The binder covered an exposed strand edge of the target, the helix beside it, and the end of another helix near the strand's start. The target was a diguanylate cyclase domain-containing protein from Gammaproteobacteria, possibly just one domain of it, and the binder was a 79-residue minibinder.

Target: AHDSLTGLPNRVTFNELLDQSIKLARRDQSKCAVLFIDLDRFKIINDSLGHAAGDLLLVETSRRLRACLAESDVVARFGGDEFVVILN

Starting binder: MSAPRSAALERLRREDPRKRLVAVRSAGGGVELDMVVPEDVDPDEPNAVYEPTLVLPDEDDDDVDDAIFLRATVVHLRF

The two are predicted to dock like this:
Amino acid sequence: AHDSLTGLPNRVTFNELLDQSIKLARRDQSKCAVLFIDLDRFKIINDSLGHAAGDLLLVETSRRLRACLAESDVVARFGGDEFVVILN
Amino acid sequence: MSAPRSAALERLRREDPRKRLVAVRSAGGGVELDMVVPEDVDPDEPNAVYEPTLVLPDEDDDDVDDAIFLRATVVHLRF
Repeated sequence: AHDSLTGLPNRVTFNELLDQSIKLARRDQSKCAVLFIDLDRFKIINDSLGHAAGDLLLVETSRRLRACLAESDVVARFGGDEFVVILN
Repeated sequence: MSAPRSAALERLRREDPRKRLVAVRSAGGGVELDMVVPEDVDPDEPNAVYEPTLVLPDEDDDDVDDAIFLRATVVHLRF
């Protein structure tokens, strides 16, 4: 299940992947980090420049997040301006 | 090191001088996230929860005007 705008995993898929990451980290006595991300001033951008501009910003943000992360890391979008990342 | 990326981070730090630059790297991935973290936060603590600003540069252009700035809440999970 994926977010239709960005193509990223949605909340349901993310929760499944997080459960897997936690189980592996616990078994291996390692660590991971979860980043809960939102766009600064996203509502202002939508209100002033229109929702099409906001949608373009969301798509570009998703692209840049994926580019910054390793294949083993997870990026998901929960909706609105909220993204979540797992760093393994 | 990239001067445009450094300039964007210095500009952000100047806007809130209580923050400091901390690089956070996922293990084994080769990816580097640039974060500006409040001064009173130690991101290496096992139970750290903090709210940095992330800087996402444009892949095609290192100009500071093209960077995307995000607010994040970071939760470290240690087992």

All structures and outcomes here were computed from models of the interface, not measured. Each design changed the template, meaning the best binder up to that point, and was compared with it.

## Design 1: positions 33 and 58

With L to Y at position 33 and D to G at position 58, the design scored level with the template. The larger Y33, on the binder's second strand, packed on target C68, L69 and L87, where leucine had made only glancing contacts. G58 gave up a salt bridge to target R64, but binder D66 formed one instead. Gains and losses may have cancelled.

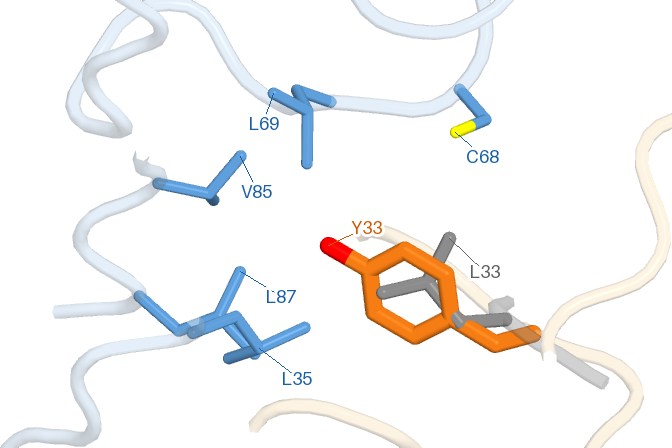
L to Y at position 33 near target C68, L69 and L87, with the old side chain gray, the new one orange and target residues blue. Each close-up shows one of several predicted models, with close polar atoms joined by dashes; the text follows the consensus of the predictions, so the two can differ.

## Design 2: positions 33, 69 and 79

Changing L to N at position 33, F to Q at position 69 and F to M at position 79 scored below the template. No reliable binding arrangement was predicted. The terminal F79 had packed on target I22, A25 and R26, while the other two residues had only grazed the target, so losing that ring is a plausible but unisolated cause.

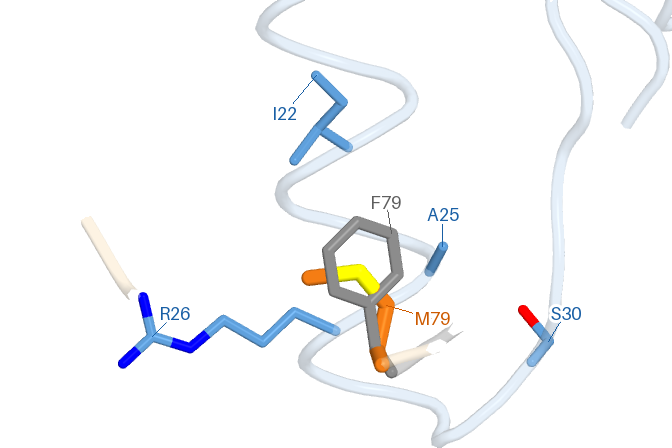
F to M at position 79, with target I22, A25, R26 and S30.

## Design 3: positions 66 and 67

D to K at position 66 and A to P at position 67 left the score about unchanged. Loop residue 66 hydrogen-bonded to target R64 through its backbone, a bond that survived the charge reversal. P67 merely brushed R64, as alanine had.

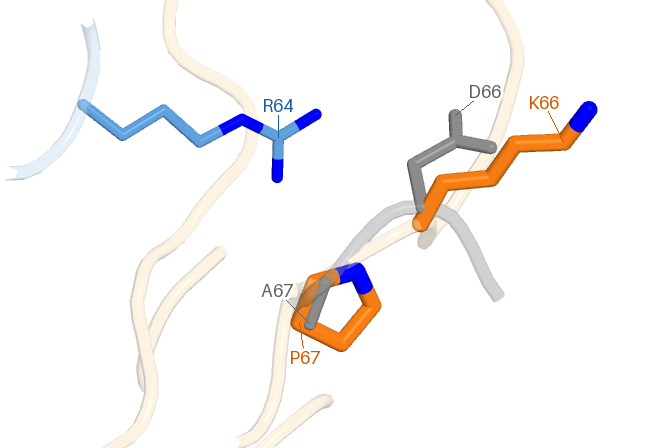
D to K at position 66 and A to P at position 67, beside target R64.

## Design 4: positions 26 and 71

S to N at position 26 with R to N at position 71 also scored about even. N26 lost a hydrogen bond to target D73. On the binder's fourth strand, N71 traded salt bridges with target D38 and D40 for a hydrogen bond to D38, keeping the backbone pairing. A new backbone bond from binder F69 to D40 may have compensated.

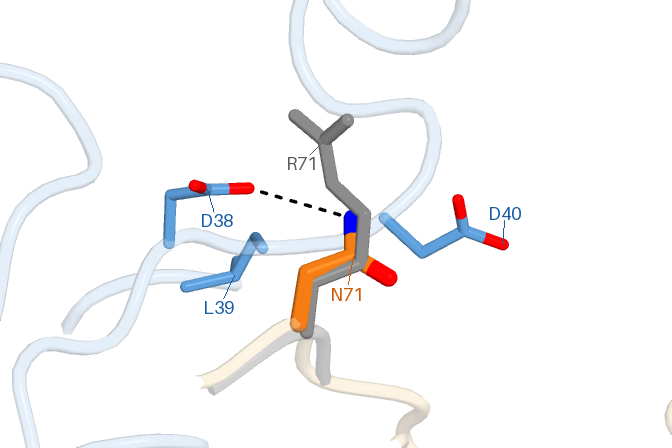
R to N at position 71, with target D38, L39 and D40.

## Design 5: positions 35 and 57

M to L at position 35 and P to L at position 57 scored above the template, and both were carried forward. Position 35 had no stable target contact before or after, and 57 only skimmed target R64. Nearby, binder D58 switched its salt bridge from target R64 to R63, and binder F69 gained a backbone bond to target D40. The benefit was probably indirect, perhaps through how the binder's strands settled.

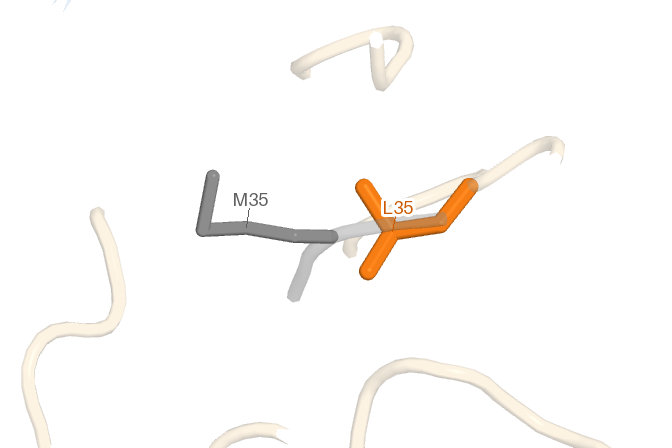
M to L at position 35, with the old binder laid onto the new pose and no target residue close enough to draw.

## Design 6: positions 69 and 72

F to R at position 69 plus A to Y at position 72 scored far below the template. The complex could not be modelled with confidence. Both sat on the strand that paired with the target: F69 had made a backbone bond to target D40, and A72 had lain lightly against target F36 and I37. Tyrosine may have been too bulky there, though the arginine could also have mattered.

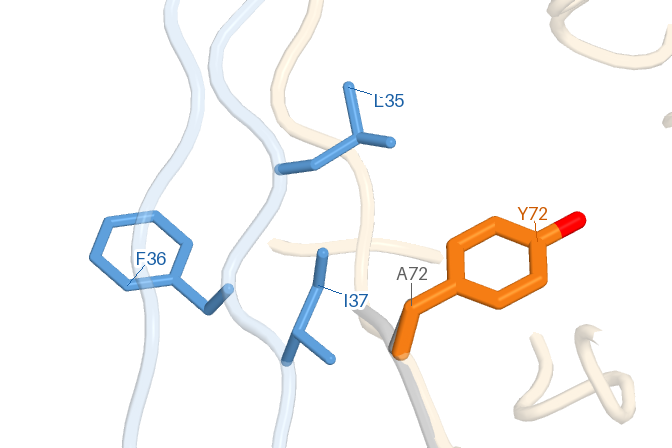
A to Y at position 72, with target L35, F36 and I37.

## Design 7: positions 15 and 71

The design with E to M at position 15 and R to L at position 71 fell far below the template, without a dependable pose. E15, in the binder's helix, had made no lasting target contact. R71 had packed on target D38 and formed a salt bridge with it. Leucine can offer that carboxylate neither charge nor a side-chain hydrogen bond, which makes it the likelier culprit.

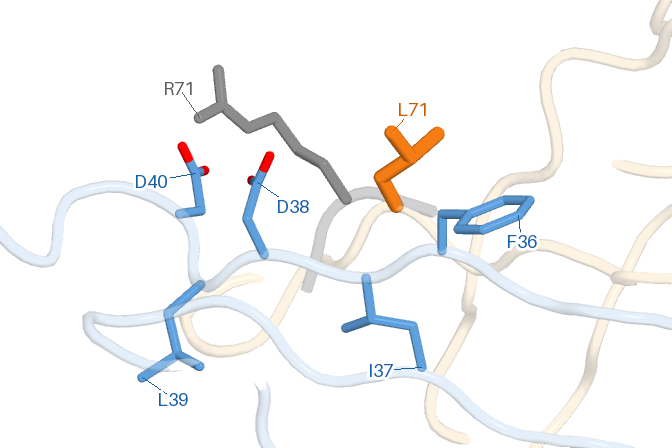
R to L at position 71, laid onto the earlier pose beside target F36 through D40.

## Design 8: positions 58 and 69

D to P at position 58 and F to Y at position 69 made no real difference to the score. P58 still packed on target R64, shedding both a salt bridge to target R63 and an unfavorable approach to target E60, effects that perhaps offset each other. Y69 kept the backbone bond to target D40.

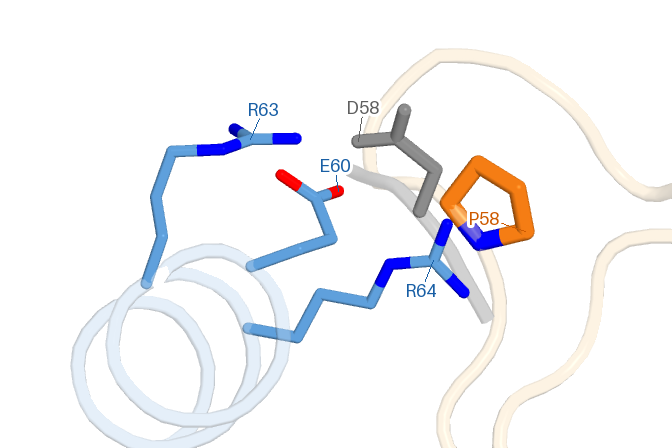
D to P at position 58, with target E60, R63 and R64.

## Design 9: positions 52 and 76

P to A at position 52 with H to N at position 76 scored far above the template and replaced it. Position 52 made no steady target contact in either form, and N76 only grazed target C32 and A33, whereas histidine had packed on A33. Elsewhere, binder L33 gained packing on target C68 and L69 and binder S26 regained its bond to target D73, while other contacts vanished. These shifts did not clearly explain so large a gain.

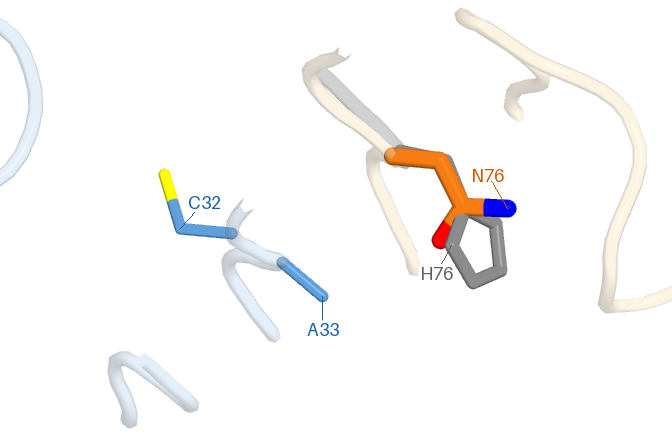
H to N at position 76, with target C32 and A33.

## Design 10: positions 29, 31 and 59

G to D at position 29, V to L at position 31 and E to L at position 59 together scored above the template, and all were kept. On the second strand, L31 packed on target R64, whereas valine had packed on target C68. Loop residues D29 and L59 had no stable target contacts, so E59's salt bridge to target R63 was gone. Binder R25, however, now packed on target L69 and formed a salt bridge with target D73, which may have outweighed that loss.

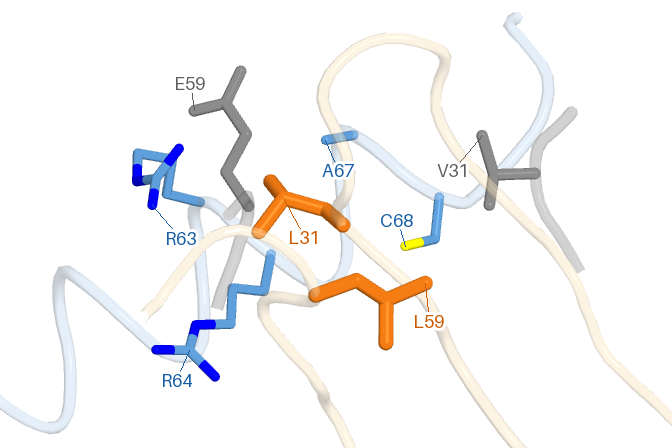
V to L at position 31 and E to L at position 59 near target R63, R64, A67 and C68, with the old binder laid onto the new pose.

## Design 11: positions 31 and 32

L to Y at position 31 and E to L at position 32 dropped the score far below the template's. Y31 still packed on target R64, and residue 32 still just brushed target C68. But binder R25 lost its packing on target L69, and binder D66 its salt bridge to R64. The large ring may have disturbed the fit against this helix.

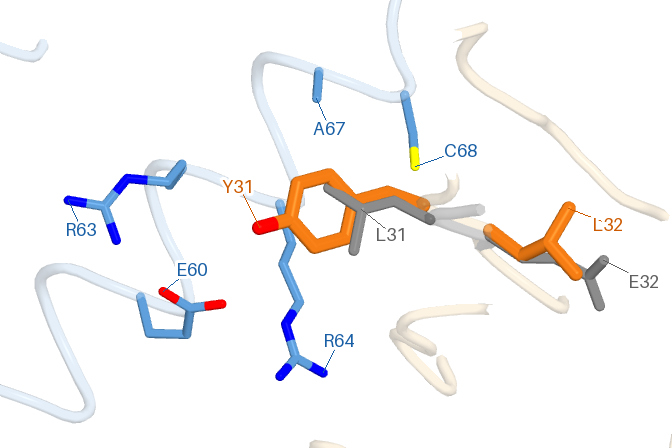
L to Y at position 31 and E to L at position 32, with target E60, R63, R64, A67 and C68.

## Design 12: positions 31, 32 and 33

With L to T at position 31, E to L at position 32 and L to V at position 33, the score roughly matched the template's. The compact T31 packed on target R64, A67 and C68, and V33 kept leucine's contact with C68. Since L32 was tolerated here, tyrosine looked the more likely problem in design 11.

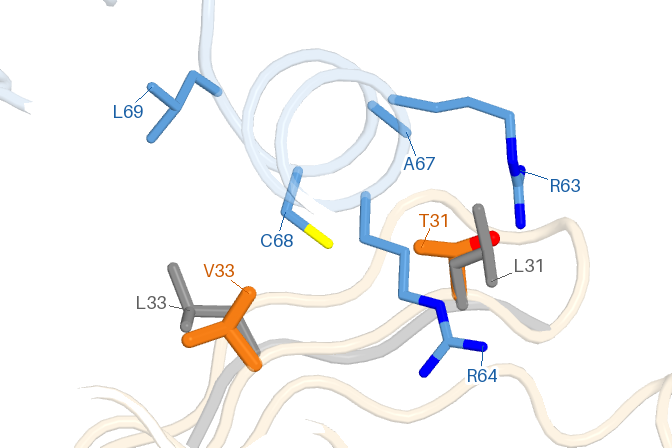
L to T at position 31 and L to V at position 33, with target R63, R64, A67, C68 and L69.

## Design 13: positions 13 and 32

R to Q at position 13 and E to R at position 32 scored far below the template. Residue 13, in the binder's helix, had no steady target contact, and R32 hardly reached target C68, much like glutamate. Binder R25 lost packing on target L69, and binder L56 on target T61. The changed residues' own contacts did not explain the drop.

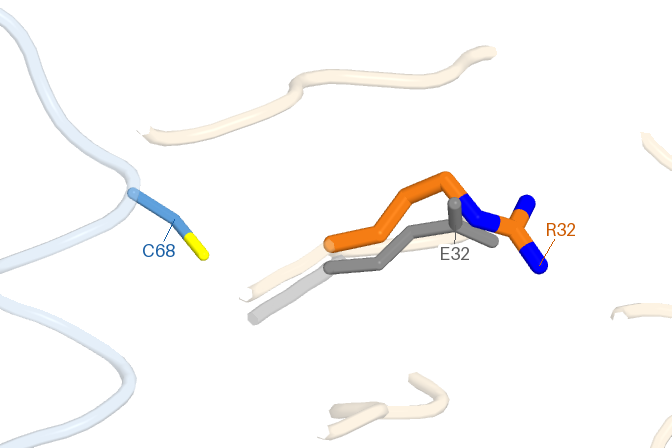
E to R at position 32, beside target C68.

## Design 14: positions 31 and 71

Changing L to V at position 31 and R to N at position 71 put the design far below the template. V31 packed on target C68 instead of R64, and binder R25 lost its contacts with target L69 and D73. N71 hydrogen-bonded to target D38 in place of the salt bridge. Both V31 and N71 had been present in design 4 without harm, so their cost apparently depended on the surrounding sequence.

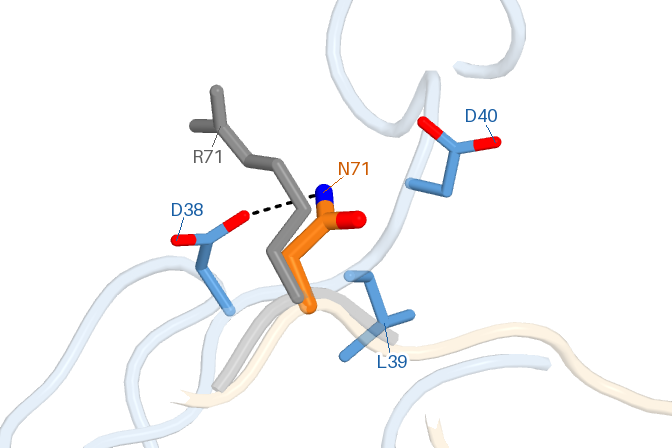
R to N at position 71, beside target D38, L39 and D40.

## Design 15: positions 33, 54 and 79

L to V at position 33, L to I at position 54 and F to L at position 79 scored below the template. V33 still packed on target C68, as in design 12. On the third strand, I54 kept target I37 but lost L35. L79 kept target I22 and R26 but lost A25 and the backbone bond to S30. Thinner packing at either site could account for the decline.

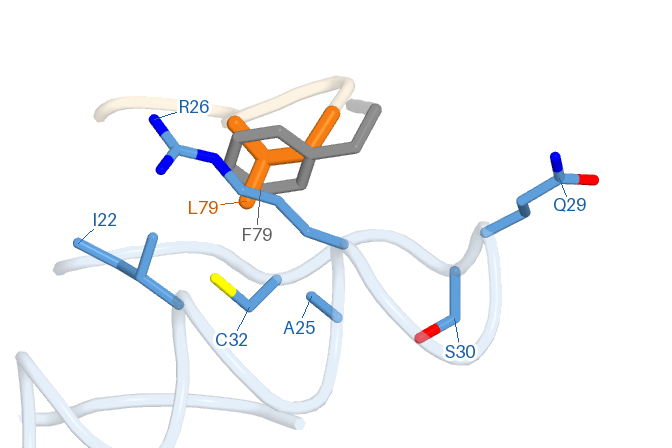
F to L at position 79, with target I22, A25, R26, Q29, S30 and C32.

## Design 16: positions 56 and 66

L to I at position 56 with D to L at position 66 landed far below the template. I56 still packed on target R64 and L65, but lost target T61 and the backbone bond to R64. L66 kept its own backbone bond but could not form aspartate's salt bridge to R64. Lysine had been tolerated at 66 earlier, so isoleucine's branching may have mattered more, although that earlier template had no salt bridge there to lose.

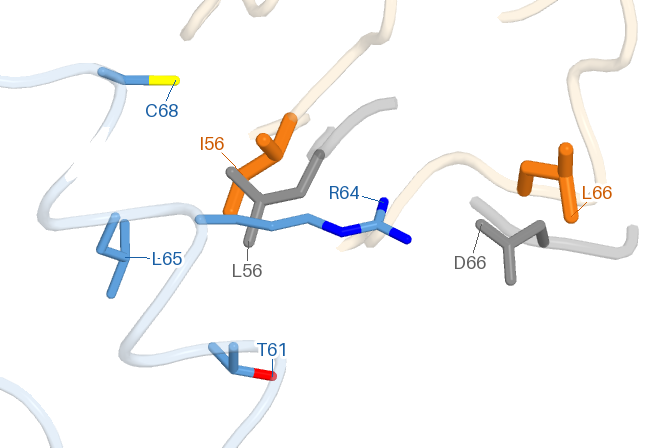
L to I at position 56 and D to L at position 66, with target T61, R64, L65 and C68.

## Design 17: positions 25 and 32

R to K at position 25 and E to D at position 32 scored far below the template. On the first strand, K25 only brushed target C68, losing arginine's packing on target L69 and its salt bridge to target D73. D32 stayed marginal at C68, and binder L31 came off target R64. Positive charge alone seemed insufficient at 25, perhaps because lysine lacks arginine's reach and flat end group, though D32 may have contributed.

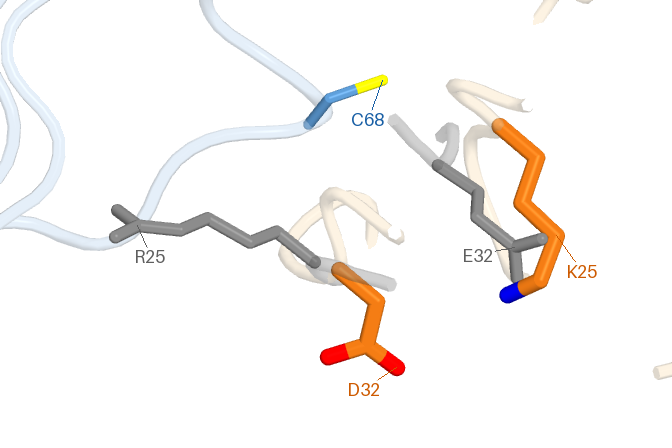
R to K at position 25 and E to D at position 32 near target C68, with the old binder laid onto the new pose.

## What the predictions favored

The best overall was design 10, which carried the changes from designs 5 and 9 along with its own. It scored far above the starting binder and had a confidently predicted interface.

Final binder: MSAPRSAALERLRREDPRKRLVAVRSAGDGLELDLVVPEDVDPDEPNAVYEATLVLLDLDDDDVDDAIFLRATVVNLRF

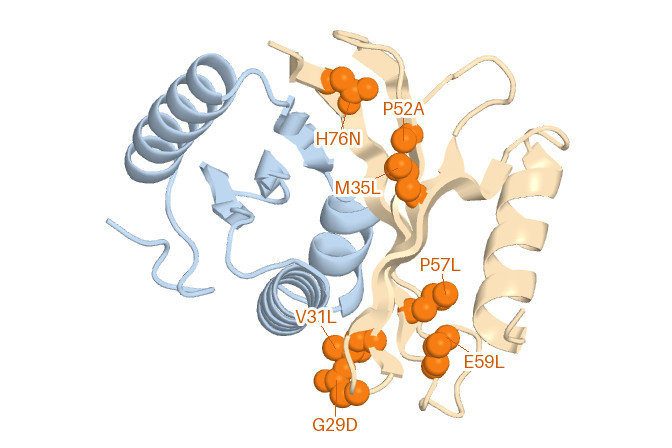
The final complex, with the target pale blue, the binder pale orange and side chains that differ from the start as orange spheres.

The predictions favored a binder strand paired along the target's strand edge, with binder R71, T73, V75, L77 and F79 making backbone bonds to target D38, F36, V34, C32 and S30. At its ends, they favored an aromatic ring at 79 against target I22, A25 and R26, and arginine at 71 opposite target D38. Hydrophobic binder residues L54, L56, I68, L70 and V74 covered the patch formed by target L35, I37, L39, L57, T61 and L65.

Around the target helix, the models favored binder L56 and D66 holding target R64, leucine or threonine at 31, leucine or valine at 33, and arginine at 25 reaching target L69 and D73. Designs with tyrosine at 31 or 72, leucine at 71, isoleucine at 56, lysine at 25 or a replacement for F79 scored lower, so those are the choices to avoid, bearing in mind that none was tested alone.